# Tuning a nanobody against a fungal protein

The target is the alcohol dehydrogenase-like N-terminal domain-containing protein from Sparassis crispa.

Target sequence: MPAQQKALIVRYKQGPFVIRAVDIPTPGFGELLVKVESSALNPVDWKMQTRGIFITEYPAVLGLDAAGIVVGFGRRVSGFAIGDRVFTEGAFDNAHATFQQYILADADITAKVCTQHAMCPCLPLR

Starting nanobody, numbered sequentially: QVQLVESGGGLVQVGGSLRLSCVVSGSIFSLSRVGWYRQAPGKRREMVADIGYSGRIYYAGSVKGRFTISRDNAKKTSYLQMNNVKPEDTGVYYCRLLFRRDYWGQGTQVTVSS

Predicted structure:
Amino acid sequence: MPAQQKALIVRYKQGPFVIRAVDIPTPGFGELLVKVESSALNPVDWKMQTRGIFITEYPAVLGLDAAGIVVGFGRRVSGFAIGDRVFTEGAFDNAHATFQQYILADADITAKVCTQHAMCPCLPLR
Amino acid sequence: QVQLVESGGGLVQVGGSLRLSCVVSGSIFSLSRVGWYRQAPGKRREMVADIGYSGRIYYAGSVKGRFTISRDNAKKTSYLQMNNVKPEDTGVYYCRLLFRRDYWGQGTQVTVSS
């Protein structure tokens, strides 16, 4: 694993999105490390950037939704394997926000995404 | 200023039902994920159920099929319907609101008696 990644950040209140190198976070208890393949753009992300709302510290990584691949996990994670495709919602700090290449995700609120199979317990891809 | 108030806890017999509510003050409710967590004495707080701002729902395996989480954005309220309760469901239940940071309620006690 490289030590750093690229993230789309806002450096100051109401500033533009810029790409910067940031550290890849380390998954802690109950966390997955997810390589992001796609993120959703939500209206709130635009509002946070343009109006400077709901951001208390800068620089800030934004983004609330991501789909990606599990590339690591911390302690006490069950039900996931390296290479699993997943979808995750919600972020509460720069390590979990989704406008970056690698994010942490809480395993308890992350769903597997798979092709349709009769035995697959994960969420269908949309 | 965001505040969360849980209610509906109490004593319930094994196999019974209980409905918990979490009322949130603040405009961010509809933008947030809402979770219910529980903590038994001497144990770690654990996720029970979570509902995202888009309505996507997750349950802990131990409660799937017995508990139902829902939200009403107009009332800024999340509900946890607990059916067919078991002794291991005993604990303090906390509401969690997640939007950039965690907000937690003070908890409501649920005690399952035989």
């Amino acid at each position: 694993m490289p030590a750093q990644q690229k993230a789309l950040i806002v450096r100051y209140k109401q500033g533009p999105f810029v790409i910067r190198a940031v550290d890849i976070p380390t998954p802690g208890f109950g966390e997955l490390l997810v390589k992001v393949e796609s993120s959703a753009l939500n209206p709130v992300d635009w509002k946070m950037q343009t109006r400077g709302i709901f951001i208390t510290e800068y620089p800030a990584v934004l983004g609330l939704d991501a789909a990606g691949i599990v590339v690591g996990f911390g302690r006490r994670v069950s039900g996931f394997a390296i290479g699993d495709r997943v979808f995750t919602e919600g972020a509460f700090d720069n390590a979990h926000a989704t406008f970056q290449q690698y994010i942490l995700a809480d395993a308890d609120i992350t769903a597997k995404v798979c092709t349709q199979h009769a035995m697959c317990p994960c969420l269908p891809l949309r | 200023q965001v505040q969360l108030v849980e209610s509906g806890g109490g004593l319930v017999q094994v196999g019974g039902s209980l409905r918990l509510s979490c009322v949130v003050s603040g405009s961010i409710f509809s933008l947030s994920r809402v979770g219910w967590y529980r903590q038994a004495p001497g144990k770690r707080r654990e996720m029970v159920a979570d509902i995202g701002y888009s309505g996507r729902i997750y349950y802990a395996g131990s409660v799937k099929g017995r508990f139902t989480i829902s939200r009403d954005n107009a009332k800024k309220t999340s509900y946890l319907q607990m059916n067919n309760v078991k002794p291991e469901d005993t604990g303090v239940y906390y509401c969690r609101l997640l939007f950039r940071r965690d907000y937690w309620g003070q908890g409501t006690q649920v005690t399952v008696s035989s």

All structures and binding effects described here are computed predictions, not measurements.

## 1. What do asparagines in place of Tyr58 and Arg100 do?

The binder's Tyr58, in CDR2, rests on target Ile109, Thr110 and Ala111. Its Arg100, in CDR3, lies against target Met48 and hydrogen-bonds to the backbone of Val61, Ala91 and Asp93.

Prediction: The pair is expected to hurt badly, leaving no reliable binding pose. Short, polar asparagines may cover these surfaces poorly, though neither mutation can be blamed alone. The starting sequence remains the working design.

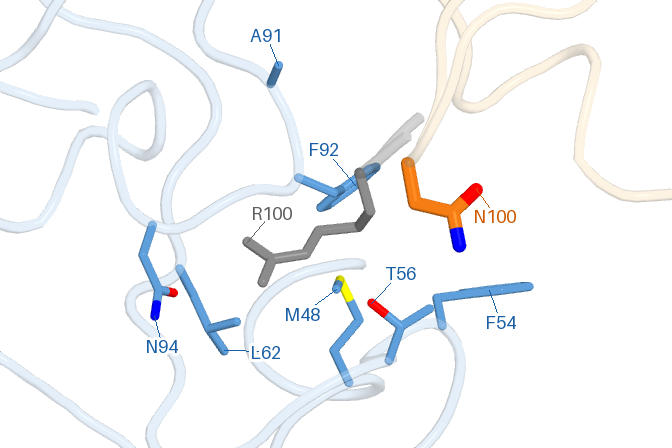
Asparagine (new, orange) in place of Arg100 (old, gray), with target residues (blue) including Met48, Ala91 and Phe92. Here and below, any dashes link polar atoms that lie close in one sampled model; the discussion ignores those that don't recur across predictions.

## 2. What about valine in place of Asp102?

Asp102, in the binder's CDR3, only grazes target Phe92.

Prediction: The calculation strongly disfavors this mutation, and it is dropped. The nanobody has no dependable placement, a result that so marginal a contact does not explain.

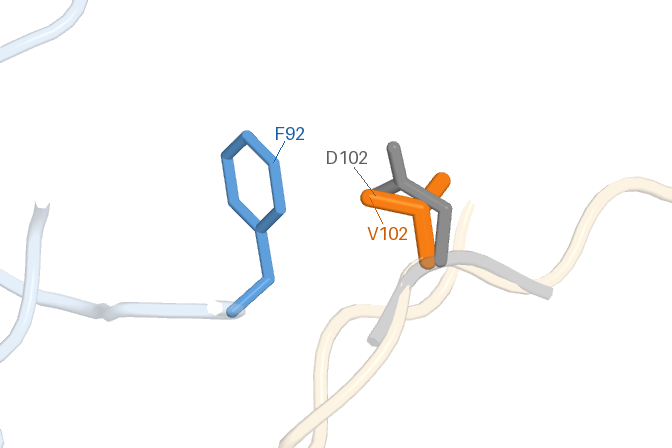
Valine in place of Asp102, overlaid on the earlier design's pose beside target Phe92.

## 3. How do threonine in place of Ile28 and serine in place of Gly52 fare?

The binder's Ile28, in CDR1, leans on target Phe54. Its Gly52, in CDR2, just brushes target Glu89.

Prediction: Together they underperform severely in silico and are set aside. No convincing complex forms. A poorer hydrophobic match to Phe54 could be responsible, but this trial cannot separate the mutations.

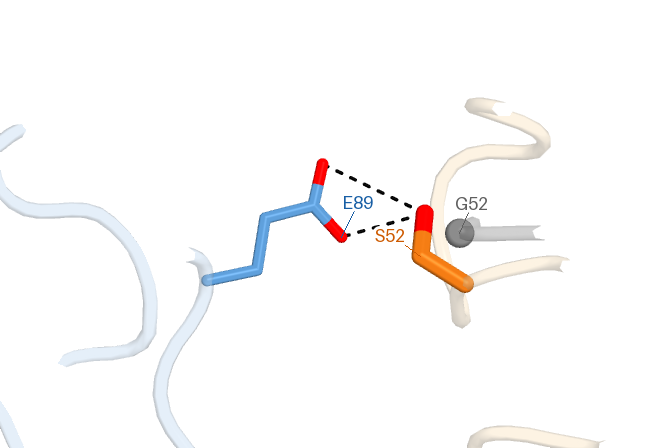
Serine in place of Gly52, with target Glu89.

## 4. What does tryptophan in place of Tyr53 do?

In the binder's CDR2, Tyr53 sits against target Leu64 and Asp65 and hydrogen-bonds to the latter.

Prediction: Tryptophan is predicted to be tolerated, with no real gain, so tyrosine stays. The larger ring lies against target Asn42 instead, perhaps trading one contact for another of similar value.

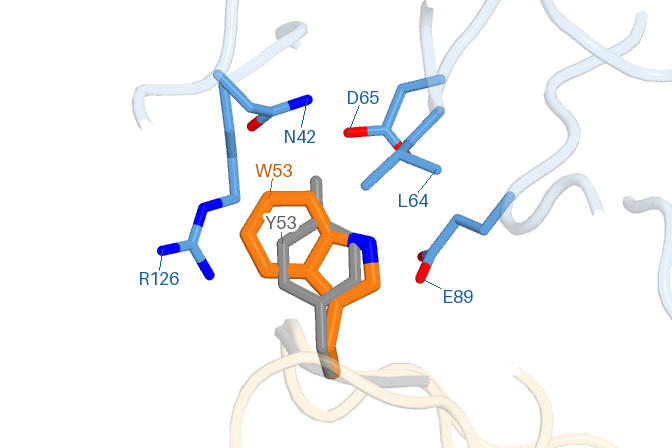
Tryptophan in place of Tyr53, with target Asn42, Leu64 and Asp65.

## 5. What about phenylalanine in place of Tyr58?

This mutation removes the hydroxyl from the binder ring that covers target Ile109, Thr110 and Ala111.

Prediction: It is predicted to strengthen binding, and Phe58 enters the working design. The ring keeps the same partners, and this largely nonpolar patch may prefer it without a polar tip. Elsewhere, binder Tyr53 stops resting on target Leu64, and binder Arg56 loses its salt bridge to target Glu89.

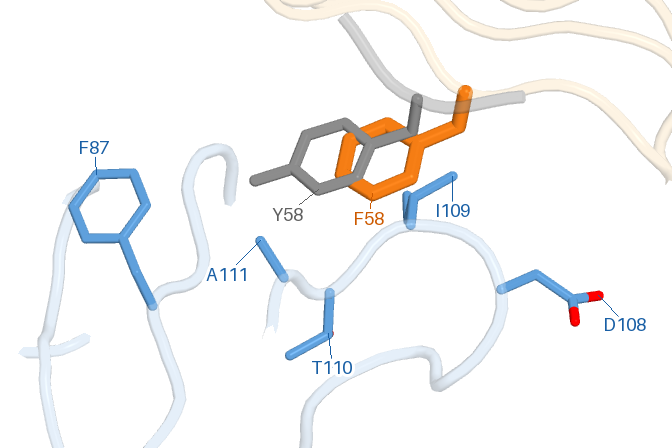
Phenylalanine in place of Tyr58, with target Ile109, Thr110 and Ala111.

## 6. How do tyrosine in place of Phe99 and asparagine in place of Arg101 fare?

Both sit in the binder's CDR3. Phe99 presses against target Phe54, while Arg101 skims target Thr56, Ala91 and Phe92.

Prediction: The combination is predicted to be very damaging and is discarded. No trustworthy pose emerges. A hydroxyl might be unwelcome at the hydrophobic Phe54 contact, although the asparagine could also contribute.

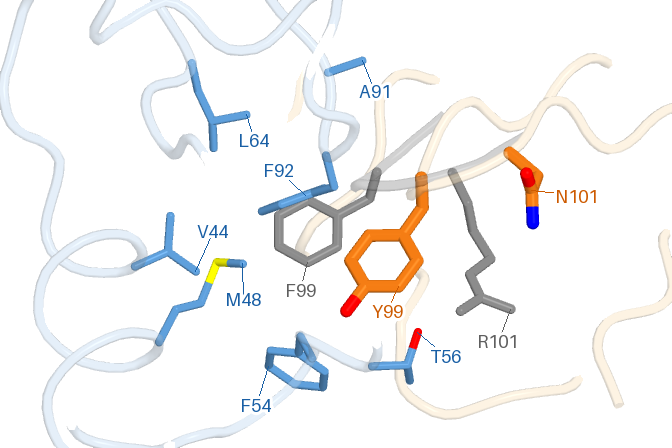
Tyrosine in place of Phe99 and asparagine in place of Arg101, with target Phe54, Thr56, Ala91 and Phe92.

## 7. What do aspartate in place of Leu31 and glutamine in place of Ser54 do?

The binder's Leu31, in CDR1, contacts target Val44. Its Ser54, in CDR2, hydrogen-bonds to target Glu89.

Prediction: These mutations are predicted to weaken binding greatly, and neither is kept. The pose becomes uncertain. Either a charge beside nonpolar Val44 or an overlong side chain at Glu89 could account for that.

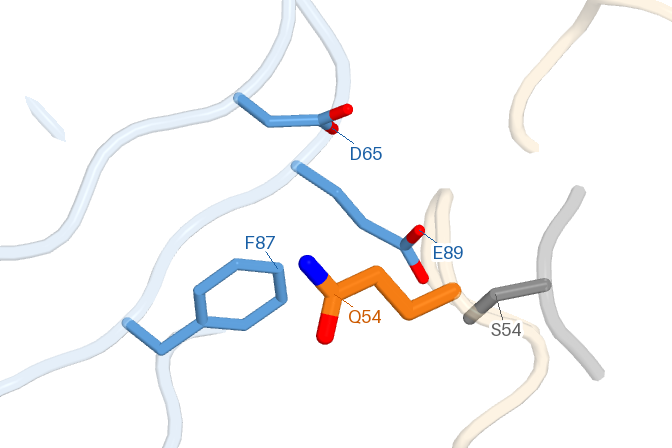
Glutamine in place of Ser54, overlaid on the earlier design's pose with target Asp65, Phe87 and Glu89.

## 8. What about methionine in place of Tyr53?

In the working design, Tyr53 touches target Asp65 and Glu89 and hydrogen-bonds to Asp65 and the Gly90 backbone.

Prediction: The calculation is essentially indifferent, and tyrosine remains. Methionine lies against target Glu89 and Gly90, and both it and binder Ser54 form backbone hydrogen bonds to Glu89. These may compensate for the bonds tyrosine made.

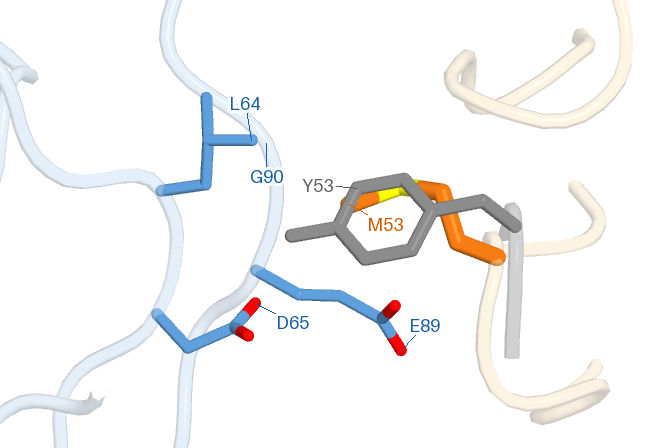
Methionine in place of Tyr53, with target Asp65, Glu89 and Gly90.

## 9. What does valine in place of Asp102 do in the working design?

The binder now carries Phe58, and its Asp102 still makes only glancing contact with target Phe92.

Prediction: Here the mutation is predicted to be advantageous, and Val102 is carried forward. Valine settles against Phe92, plausibly a better partner for an aromatic ring than a carboxylate is. Yet the same mutation is strongly disfavored in trial 2, where only binder position 58 differs. The contacts do not explain the reversal.

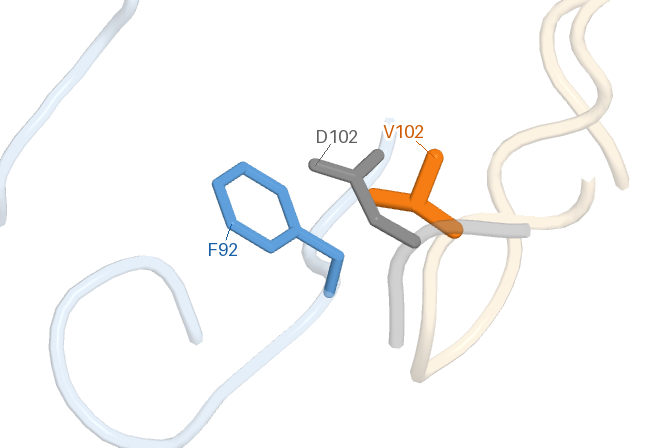
Valine in place of Asp102, with target Phe92.

## 10. How do glutamate in place of Asp50 and asparagine in place of Arg100 fare?

The binder's Asp50, in CDR2, abuts target Ile109. Its Arg100 lies along target Met48 and Phe54 and hydrogen-bonds to the backbone of Val61 and Ala91.

Prediction: The pair is heavily disfavored by the calculation and is dropped, with no credible pose. As in trial 1, losing arginine's reach is a suspect, but that mutation is not isolated.

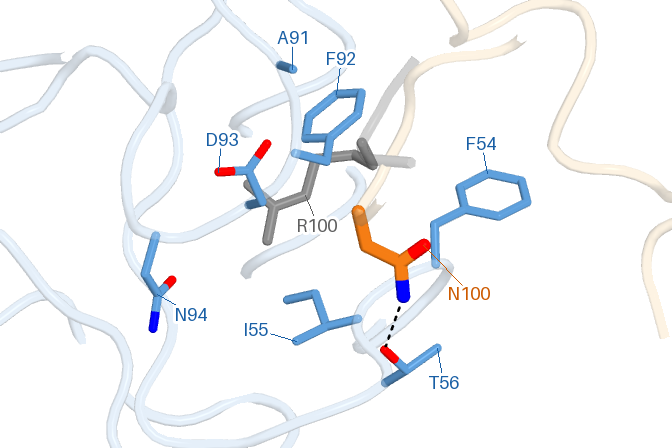
Asparagine in place of Arg100, with target Phe54, Ala91 and Phe92.

## 11. What does methionine in place of Leu31 do?

The binder's Leu31 makes a hydrophobic contact with target Val44.

Prediction: The swap is expected neither to help nor to hurt, so leucine stays. Methionine also reaches Val44, and binder Ser54 gains a backbone hydrogen bond to target Glu89. Either nonpolar side chain seems to serve.

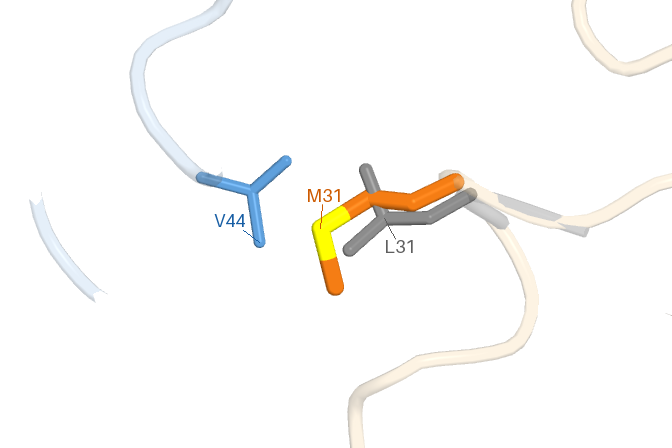
Methionine in place of Leu31, with target Val44.

## 12. What about leucine in place of Asp50?

The binder's charged Asp50 sits against the target's nonpolar Ile109.

Prediction: Leucine is predicted to weaken binding sharply and is not adopted. The complex loses its defined arrangement, despite the apparent hydrophobic match. Aspartate may help organize neighboring binder side chains, but its target contact alone offers no explanation.

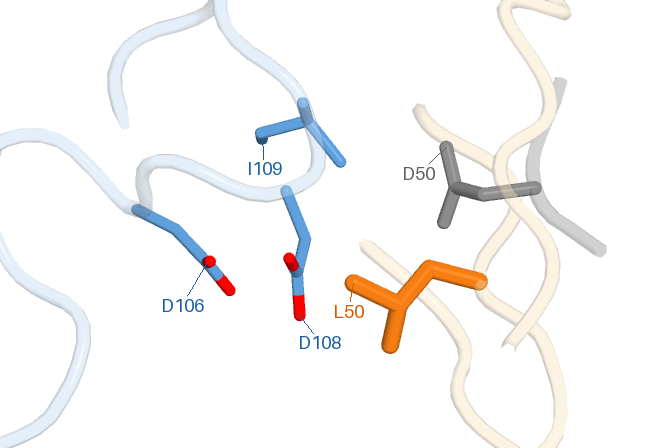
Leucine in place of Asp50, with target Asp106, Asp108 and Ile109.

## 13. How does leucine in place of Phe58 fare?

The binder's Phe58 spans target Ile109, Thr110 and Ala111.

Prediction: Leucine underperforms in silico, so phenylalanine is retained. The smaller side chain reaches only Ile109, suggesting that the patch needs the breadth of a ring. Elsewhere, binder Arg96 gains a salt bridge to target Asp106, while binder Arg44 approaches the like-charged target Arg76.

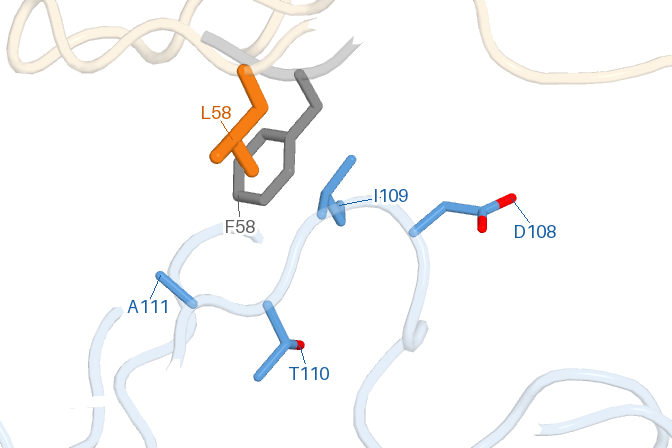
Leucine in place of Phe58, with target Ile109, Thr110 and Ala111.

## 14. What does glutamine in place of Ile57 do?

Ile57 belongs to the binder's CDR2 and has no consistent contact with the target.

Prediction: Glutamine is expected to hurt greatly and is rejected. No reliable pose remains. Direct contacts cannot explain this, though isoleucine might support the shape of CDR2.

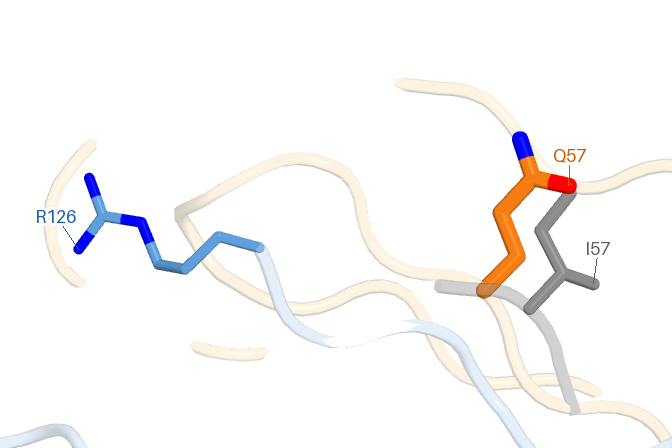
Glutamine in place of Ile57, with target Arg126.

## 15. What about valine in place of Ile57 and glutamine in place of Arg96?

The binder's Ile57 lacks a regular target partner, and its Arg96, in CDR3, lightly brushes target Ile109.

Prediction: The calculation strongly disfavors the pair, leaving the working design unchanged. The variant has no clear placement. Such sparse contacts reveal neither the cause nor which mutation matters.

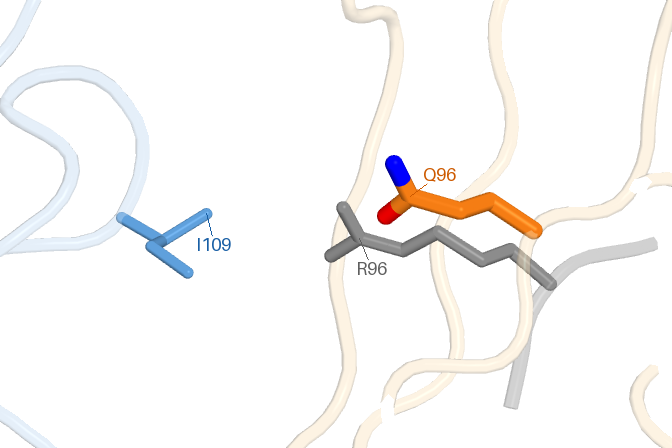
Glutamine in place of Arg96, with target Ile109.

## 16. What do aspartate in place of Ser27 and asparagine in place of Asp50 do?

The binder's Ser27, in CDR1, is at the fringe of target Phe54, while its Asp50 adjoins target Ile109.

Prediction: Together they are predicted to be highly damaging and are discarded. No settled pose appears. Every variant replacing Asp50 has fared poorly, hinting that its size and charge both matter, although only leucine was tried alone.

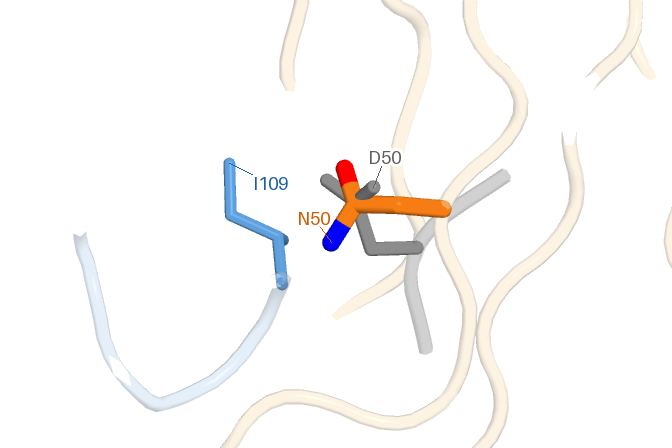
Asparagine in place of Asp50, with target Ile109.

## 17. How does threonine in place of Ile28 fare alone?

This mutation from trial 3 puts a smaller, more polar residue where the binder's Ile28 meets target Phe54.

Prediction: Threonine underperforms by a wide margin in silico, and isoleucine stays. With no dependable pose, the likely lesson is that Phe54 needs a hydrophobic partner here. This mutation could be enough to explain trial 3.

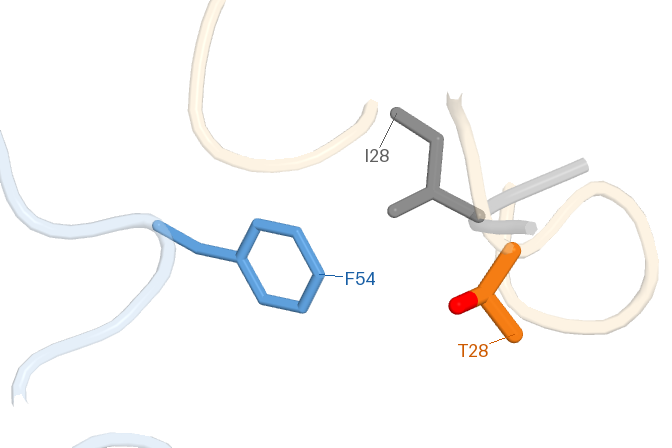
Threonine in place of Ile28, overlaid on the earlier design's pose beside target Phe54.

## 18. What about serine in place of Gly52 and alanine in place of Arg101?

The binder's Gly52 scarcely reaches target Glu89, and its Arg101 grazes target Thr56 and Phe92.

Prediction: The pair is predicted to strengthen binding, and both join the working design. Ser52 nestles against Glu89 and hydrogen-bonds to it, while Ala101 only skims Phe92. The salt bridge to Glu89 passes from binder Arg33 to binder Arg56, and binder Tyr53 now rests on target Gly90. The serine's bond is a plausible cause, but trimming the arginine may also contribute.

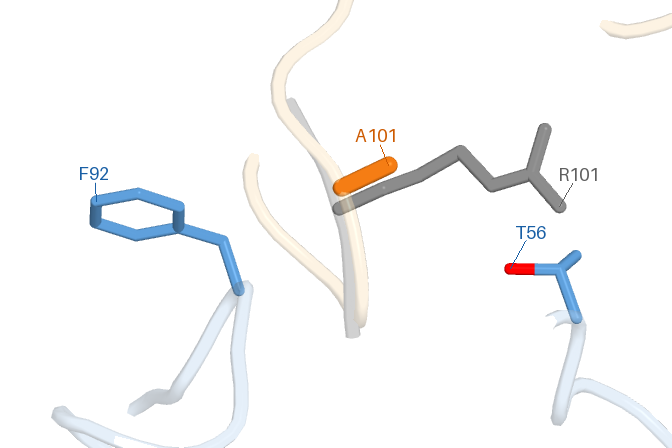
Alanine in place of Arg101, with target Thr56 and Phe92.

## The resulting design

The best design comes from trial 18 and far outperforms the start in silico, with a confidently modelled interface. It carries serine in place of Gly52, phenylalanine in place of Tyr58, alanine in place of Arg101 and valine in place of Asp102.

Final sequence: QVQLVESGGGLVQVGGSLRLSCVVSGSIFSLSRVGWYRQAPGKRREMVADISYSGRIFYAGSVKGRFTISRDNAKKTSYLQMNNVKPEDTGVYYCRLLFRAVYWGQGTQVTVSS

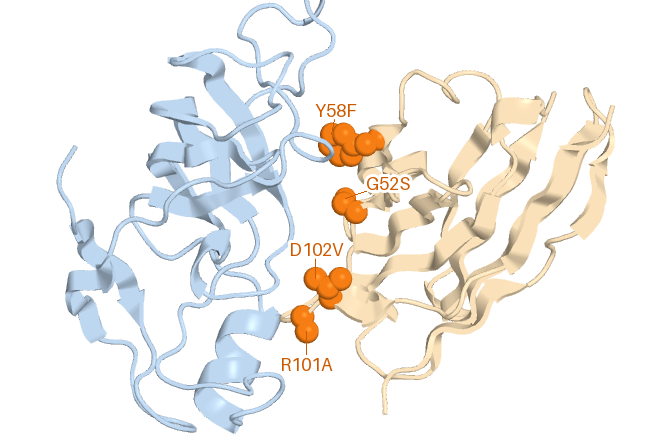
The final complex, with the target pale blue, the binder pale orange and the side chains that differ from the start as orange spheres.

## What this target wants from a binder

The predictions favor nonpolar side chains on the target's hydrophobic patches. Binder Ile28 and Phe99 meet target Phe54, leucine or methionine at binder position 31 covers target Val44, and binder Leu98 and Val102 contact target Phe92. At binder position 58, phenylalanine suits target Ile109 through Ala111 better than tyrosine or leucine does.

Around target Glu89, the favored design is polar, with hydrogen bonds from binder Ser52 and Ser54, a salt bridge from Arg56, and Arg33 holding the glutamate's backbone. Binder position 53 accepts tyrosine, tryptophan or methionine. Binder Arg100 lies on target Met48 and bonds to the target backbone.

The calculations argue against making binder Ile28 or Ile57 polar, against replacing Asp50 and, less conclusively, against shortening Arg100. They also caution against judging a mutation in a single setting, since Val102 is favored with Phe58 in the binder and strongly disfavored with Tyr58.